The target is the divalent-cation tolerance protein CutA: MSGQICIIKTTLPGDWLEAEVGAFSQQMLDAGAACVQHSAIRSVYRWEGEVTSSPEWDLQLKIAVSKLQIILTALHQYHPYDTPQIVWTIADSTDEYSEWVSRSTVE

The starting nanobody, numbered sequentially along its chain: QWQLVESGGGLVQAGGSLRLSCTASGFAVSKYYIGWYRQTAGNEREWVAFINSKAVINYADSVKGRFTISRDNAKNTVYLQMNSLKPEDTAVYYCAAYGGGPAFSSWGQGTPVTVSS

Predicted structure:
Amino acid sequence: MSGQICIIKTTLPGDWLEAEVGAFSQQMLDAGAACVQHSAIRSVYRWEGEVTSSPEWDLQLKIAVSKLQIILTALHQYHPYDTPQIVWTIADSTDEYSEWVSRSTVE
Amino acid sequence: QWQLVESGGGLVQAGGSLRLSCTASGFAVSKYYIGWYRQTAGNEREWVAFINSKAVINYADSVKGRFTISRDNAKNTVYLQMNSLKPEDTAVYYCAAYGGGPAFSSWGQGTPVTVSS
Repeated sequence: MSGQICIIKTTLPGDWLEAEVGAFSQQMLDAGAACVQHSAIRSVYRWEGEVTSSPEWDLQLKIAVSKLQIILTALHQYHPYDTPQIVWTIADSTDEYSEWVSRSTVE
Repeated sequence: QWQLVESGGGLVQAGGSLRLSCTASGFAVSKYYIGWYRQTAGNEREWVAFINSKAVINYADSVKGRFTISRDNAKNTVYLQMNSLKPEDTAVYYCAAYGGGPAFSSWGQGTPVTVSS
């Protein structure tokens, strides 16, 4: 049988070191996220009339669907940007994984 | 333009205390994420502490219980009170602000701290 999880995507400043990304990730785990994954990316966007290219960290959080509002609150509380990217999707998963995600959000 | 200026560094004996200041111009420190960092020659920069626009505060494990970050909005300044200093706290200390644009940051020039044994 398949279960469901929520996947949240955000970005962090590219000039942050791994330790800073790790500290932010720990805050998300403390708020109930089951897993936080990150990778280095480059973002291209328009800001104040100019096209900008900046290094960033891409973060993906795996959470129980029931924890969405709690995690959104934590993201808004800890995020270094004043207007951060925070987007999410509901995804099907294997039952074993969705159960693990649910158990990992205790505490 | 956003500017940050650190001050308060110096030479101090182990076990002593220093208070660092990070004074901002061009923006209000209360509206943004402000972090303290430190770096020794030849090593990667180490994050020390932050205070954000929601007044959330956090510390690196290596300084927890010894360092305190605080903010004075009237002076537009963020402080780092460093107590029980150890020789391994010797570094150049920087403050930085994030926000005011996607992926935007502004850094101070750094203030050196030397803790003698």

All structures and outcomes here are computed predictions, and none has been tested by experiment.

## Mutant 1

What does P102A/S105I, in the binder's CDR3 loop, do to the starting design?

Result: A large predicted loss, so the start remains the baseline. P102 rests against target Y45 and hydrogen-bonds to it through the backbone, while S105 hydrogen-bonds to target D15. The mutant cannot be placed reliably; losing proline's rigidity or serine's hydroxyl could be responsible.

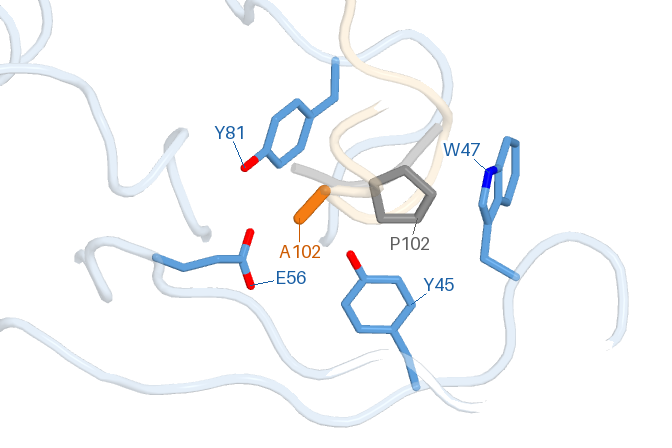
P102A near target Y45, W47, E56 and Y81, with the old side chain gray, the new one orange and target residues blue. Here and below, any dashes link polar atoms that lie close in one sampled model; the text follows the consensus of the predictions, so the two can differ.

## Mutant 2

How does F50E/N52Y fare in CDR2?

Result: It comes out far behind in the prediction. In the baseline, F50 lies against target Y78 and N52 hydrogen-bonds to the backbone of target Q77. No dependable pose emerges, perhaps because glutamate suits an aromatic neighbor poorly or tyrosine is too long to replace asparagine.

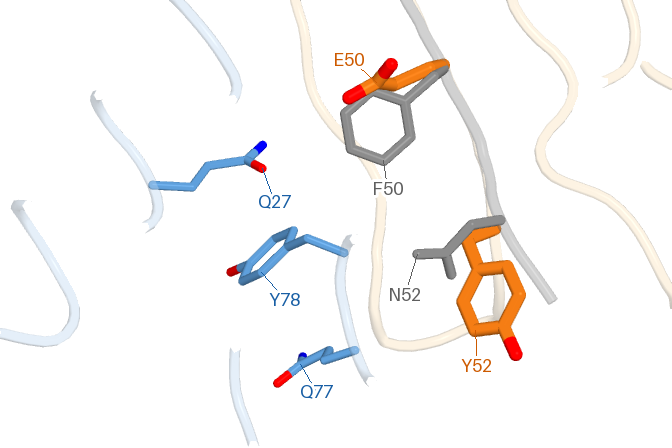
F50E/N52Y laid onto the baseline pose, beside target Q27, Q77 and Y78.

## Mutant 3

Does Y33H/G99E, spanning CDR1 and CDR3, help or hurt?

Result: It is predicted to be deleterious, and its placement is uncertain. Histidine offers less surface than Y33 for covering target W16 and P80. G99 grazes target P80 and D82, so glutamate there could also bring two negative charges together.

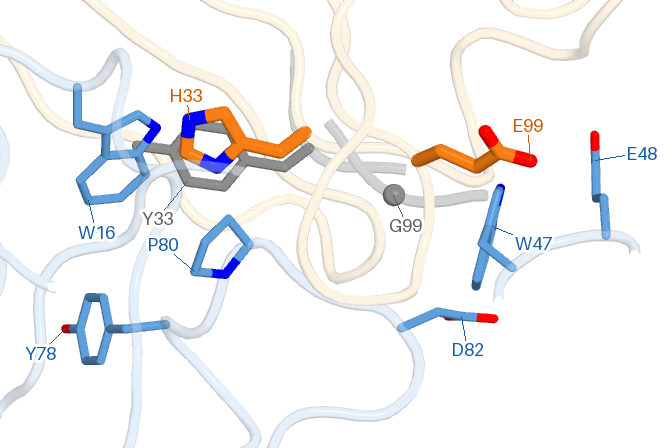
Y33H/G99E with target W16, P80 and D82.

## Mutant 4

What follows from Y32N/Y98W, in the same two loops?

Result: This is a poorer predicted binder, with no clear pose. Y32 only brushes target D82, whereas Y98 contacts target P13, D15, W16 and P80, hydrogen-bonding to D15 and W16. Tryptophan may be too bulky there, but the two mutations' effects cannot be separated.

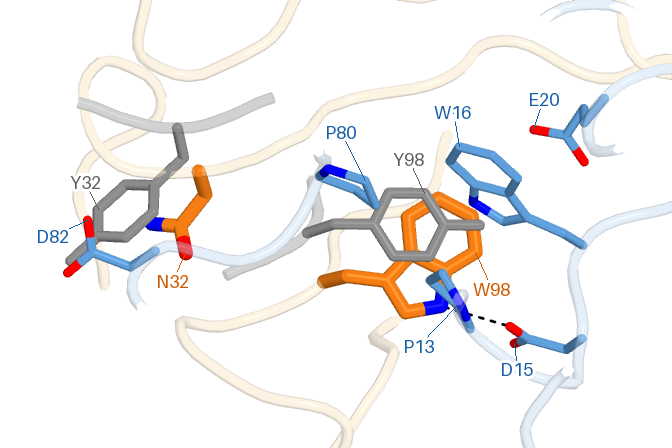
Y32N/Y98W with target P13, D15, W16, P80 and D82.

## Mutant 5

What happens when A103L enlarges a CDR3 side chain?

Result: A predicted loss. A103 sits lightly against target Y45, S54, P55, E56 and Y81. The mutant has no trustworthy pose, but leucine plausibly needs more room than these neighbors leave.

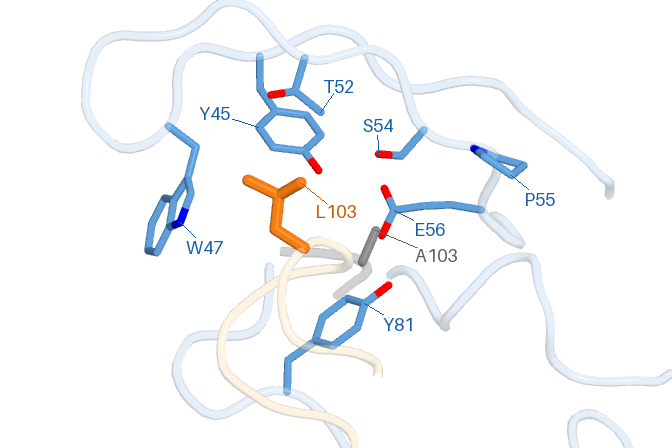
A103L laid onto the baseline pose, among target Y45, S54, P55, E56 and Y81.

## Mutant 6

How does Y33D/G100R, which adds charges to CDR1 and CDR3, compare?

Result: It is a much poorer predicted binder and cannot be positioned with confidence. Aspartate removes the ring that meets target W16 and P80, while arginine adds bulk where G100 skims target W47 and D82. Both mutants lacking Y33 fall behind, suggesting its ring matters, though neither isolates it.

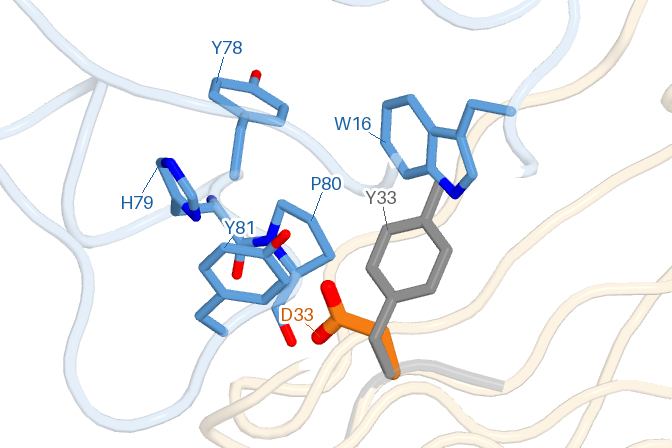
Y33D laid onto the baseline pose, near target W16, Y78 and P80.

## Mutant 7

What is the effect of N58M/Y98V, in CDR2 and CDR3?

Result: A predicted gain, making this the new baseline. N58 scarcely reaches target Q27, but the longer, nonpolar M58 lies against target A23, Q27 and Y78. V98 gives up tyrosine's hydrogen bonds and contacts target P13 and Y81, while binder Y33 gains a hydrogen bond to target E20. The added contacts may outweigh those lost, with neither mutation earning sole credit.

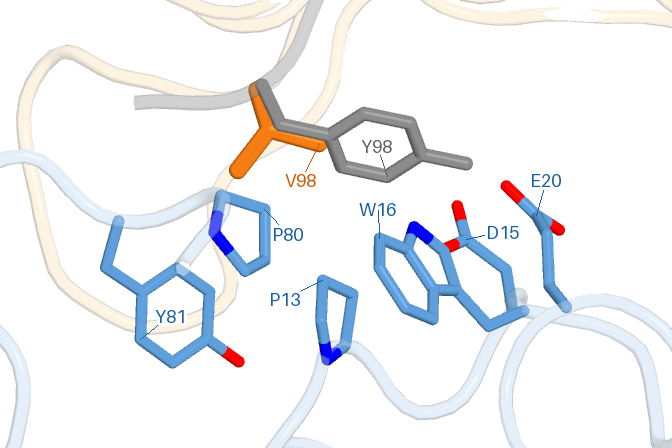
Y98V with target P13, D15, W16, P80 and Y81.

## Mutant 8

Where does V98I/G101P, in CDR3, stand against this baseline?

Result: It comes out ahead in the prediction, and both mutations are kept. I98 retains target P13 and trades target Y81 for W16. P101 now meets target Y81, where glycine only brushed target W47. Better nonpolar packing or a stiffer loop could explain the gain.

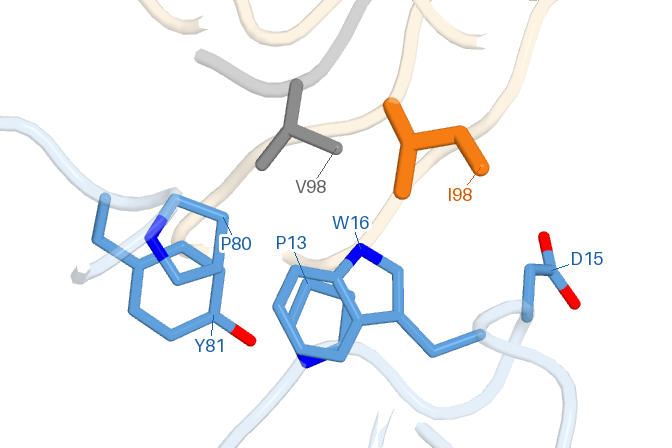
V98I with target P13, W16 and Y81.

## Mutant 9

What does G99S/A103P do in the same loop?

Result: It is predicted to be neutral, and the baseline stays. S99 remains peripheral, while P103 presses more closely than alanine against target Y45, S54 and E56. Gains may be offset by losses, as binder I98 leaves target W16 and binder P101 leaves target Y81.

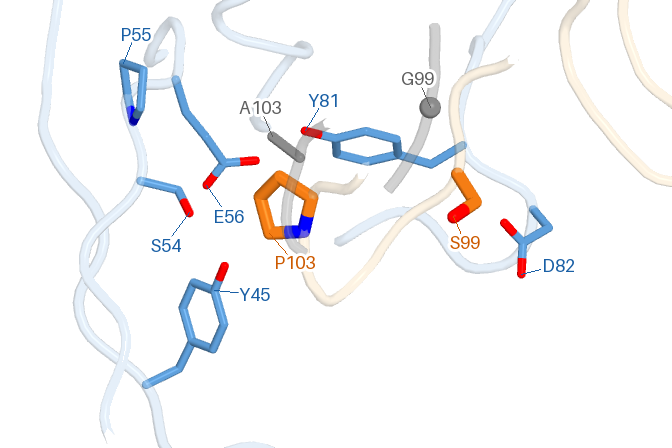
G99S/A103P with target Y45, S54, E56, Y81 and D82.

## Mutant 10

And A103P alone?

Result: The prediction is essentially unchanged, so proline is not kept. Its ring fits against target S54, E56 and Y81 without evident benefit. Comparison with mutant 9 suggests that G99S also matters little in that setting.

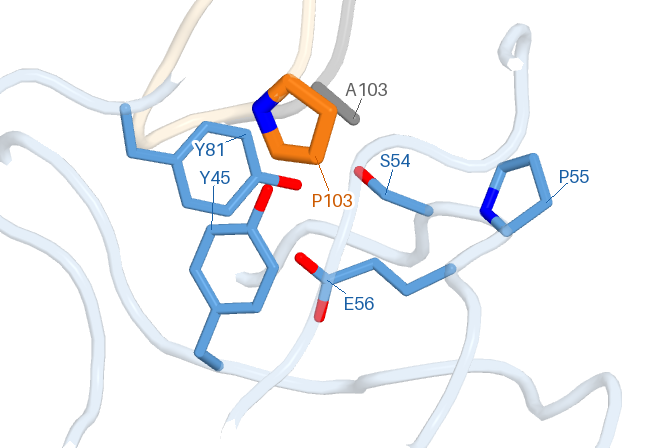
A103P beside target Y45, S54, E56 and Y81.

## Mutant 11

How does I98Y/G99S, which adds two hydroxyls to CDR3, perform?

Result: It draws about level in the prediction, and the baseline holds. Y98 keeps isoleucine's contacts with target P13 and W16 and hydrogen-bonds to target D15. Target E20 gains a salt bridge to binder R45 but loses hydrogen bonds to binder Y33 and Y37, possibly an even trade.

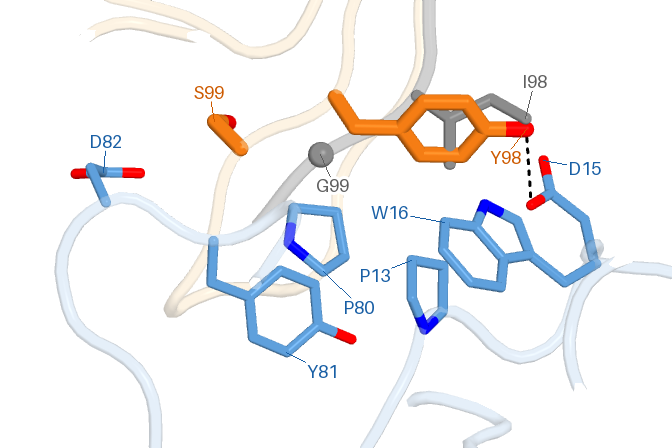
I98Y/G99S with target P13, D15, W16, Y81 and D82.

## Mutant 12

What comes of M58N/G99S, in CDR2 and CDR3?

Result: It is predicted to be strongly deleterious, with no reliable pose. The shorter, polar asparagine probably forfeits methionine's packing against target A23, Q27 and Y78. G99 makes only glancing contact, and serine was tolerated there before, so this particular baseline may depend on M58, or the mutations may combine badly.

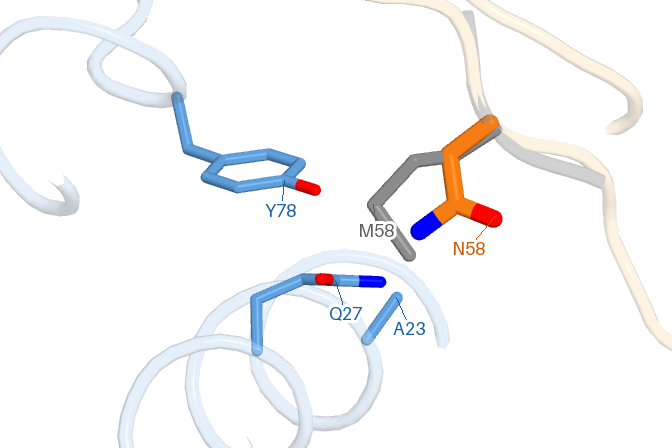
M58N beside target A23, Q27 and Y78.

## Mutant 13

What if I98Y/G100W puts two aromatic side chains into CDR3?

Result: This is a better predicted binder and becomes the baseline. Y98 again hydrogen-bonds to target D15. Where G100 merely grazed target Y81, W100 lies against Y81 and T83 and makes a backbone hydrogen bond to target D82. The pose shifts, bringing binder Y32 onto target D82 and binder E44 onto target L17. Since I98Y was neutral alongside G99S, tryptophan's broad ring is the likelier contributor, although it is not tested alone.

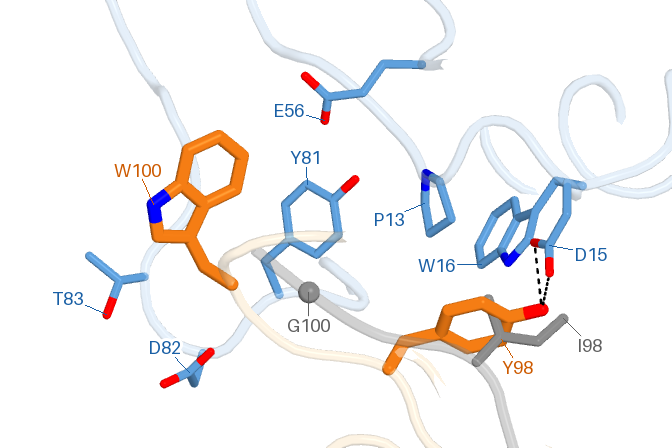
I98Y/G100W with target P13, D15, W16, Y81, D82 and T83.

## Mutant 14

How does A103P fare on this baseline?

Result: A large predicted loss, leaving the pose unresolved. The backbone of A103 now hydrogen-bonds to target Y45. Proline lacks an amide hydrogen and restricts backbone geometry, which may explain why a previously neutral mutation is costly here.

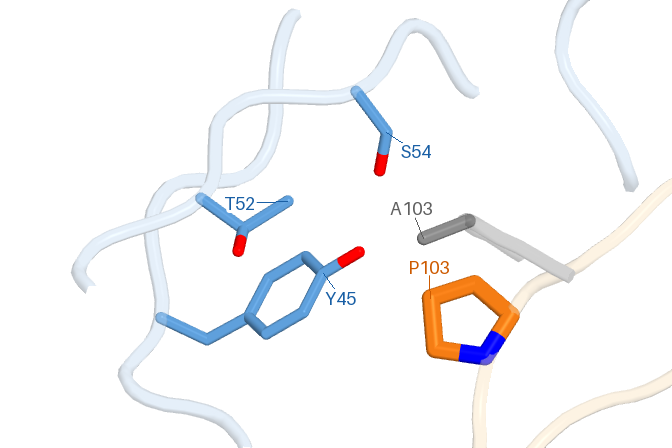
A103P near target Y45, T52 and S54.

## Mutant 15

What does G99I, between the two CDR3 aromatics, change?

Result: The mutant falls far behind in the prediction. Glycine skims target P80, Y81 and D82, and isoleucine brushes only Y81. Binder Y32 and E44 lose their contacts with target D82 and L17, and binder R45 loses its salt bridge to target E20, despite new framework contacts nearby. A branched side chain may reshape the loop and tilt the binder.

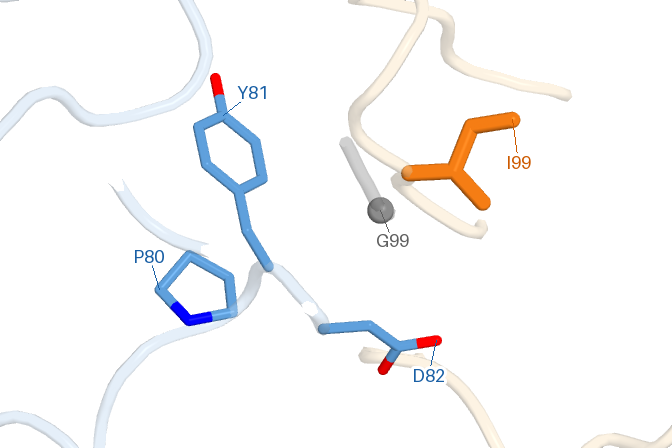
G99I beside target P80, Y81 and D82.

## Mutant 16

What does M58N do on its own in CDR2?

Result: It is predicted to be beneficial and is kept. N58 only lightly touches target Q27 and Y78, where methionine sat closely, and binder F50 replaces binder V56 against Y78. These contacts do not clearly explain the gain. The contrast with mutant 12 may reflect the shifted pose or the absence of G99S.

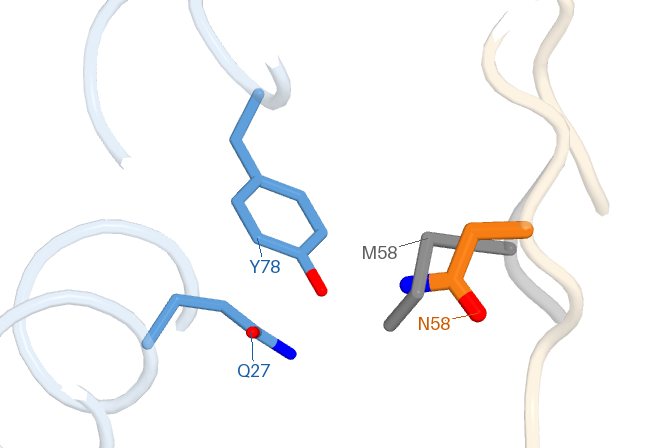
M58N beside target Q27 and Y78.

## What the predictions favor

Mutant 16 is the best design overall: QWQLVESGGGLVQAGGSLRLSCTASGFAVSKYYIGWYRQTAGNEREWVAFINSKAVINYADSVKGRFTISRDNAKNTVYLQMNSLKPEDTAVYYCAAYGWPPAFSSWGQGTPVTVSS

It differs from the start only by G100W/G101P and is a far better predicted binder, though its modelled interface is only moderately certain.

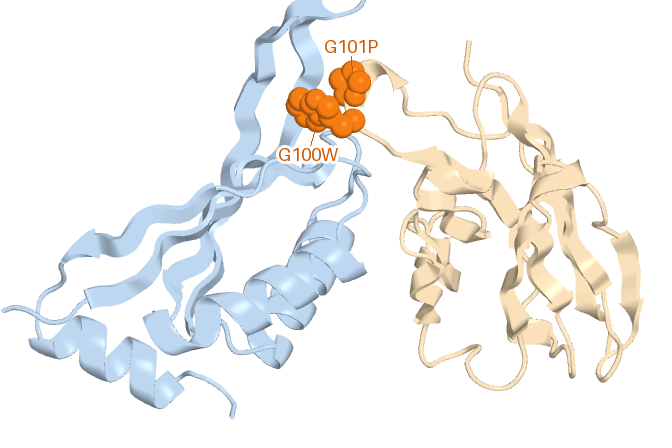
The final complex, with the target pale blue, the binder pale orange and side chains that differ from the start as orange spheres.

The predictions favor a CDR3 that lays rings against the target's aromatic surface. Binder W100 covers target Y81 and T83, while binder P101, P102 and F104 gather around target Y45 and W47. Position 98 accepts several hydrophobic side chains against target P13, with tyrosine adding a hydrogen bond to target D15.

Outside CDR3, they favor aromatics at binder positions 33 and 50, facing target W16/P80 and Y78 respectively. Polar support comes from binder N52, bonded to the backbone of target Q77, and framework R45, paired with target E20. Position 58 depends on context, with asparagine preferred over methionine in the final pose.

The predictions argue against bulky branched side chains at binder positions 99 and 103, against proline at 103 once its backbone bonds to target Y45, and, less directly, against acidic replacements for binder Y33 or F50.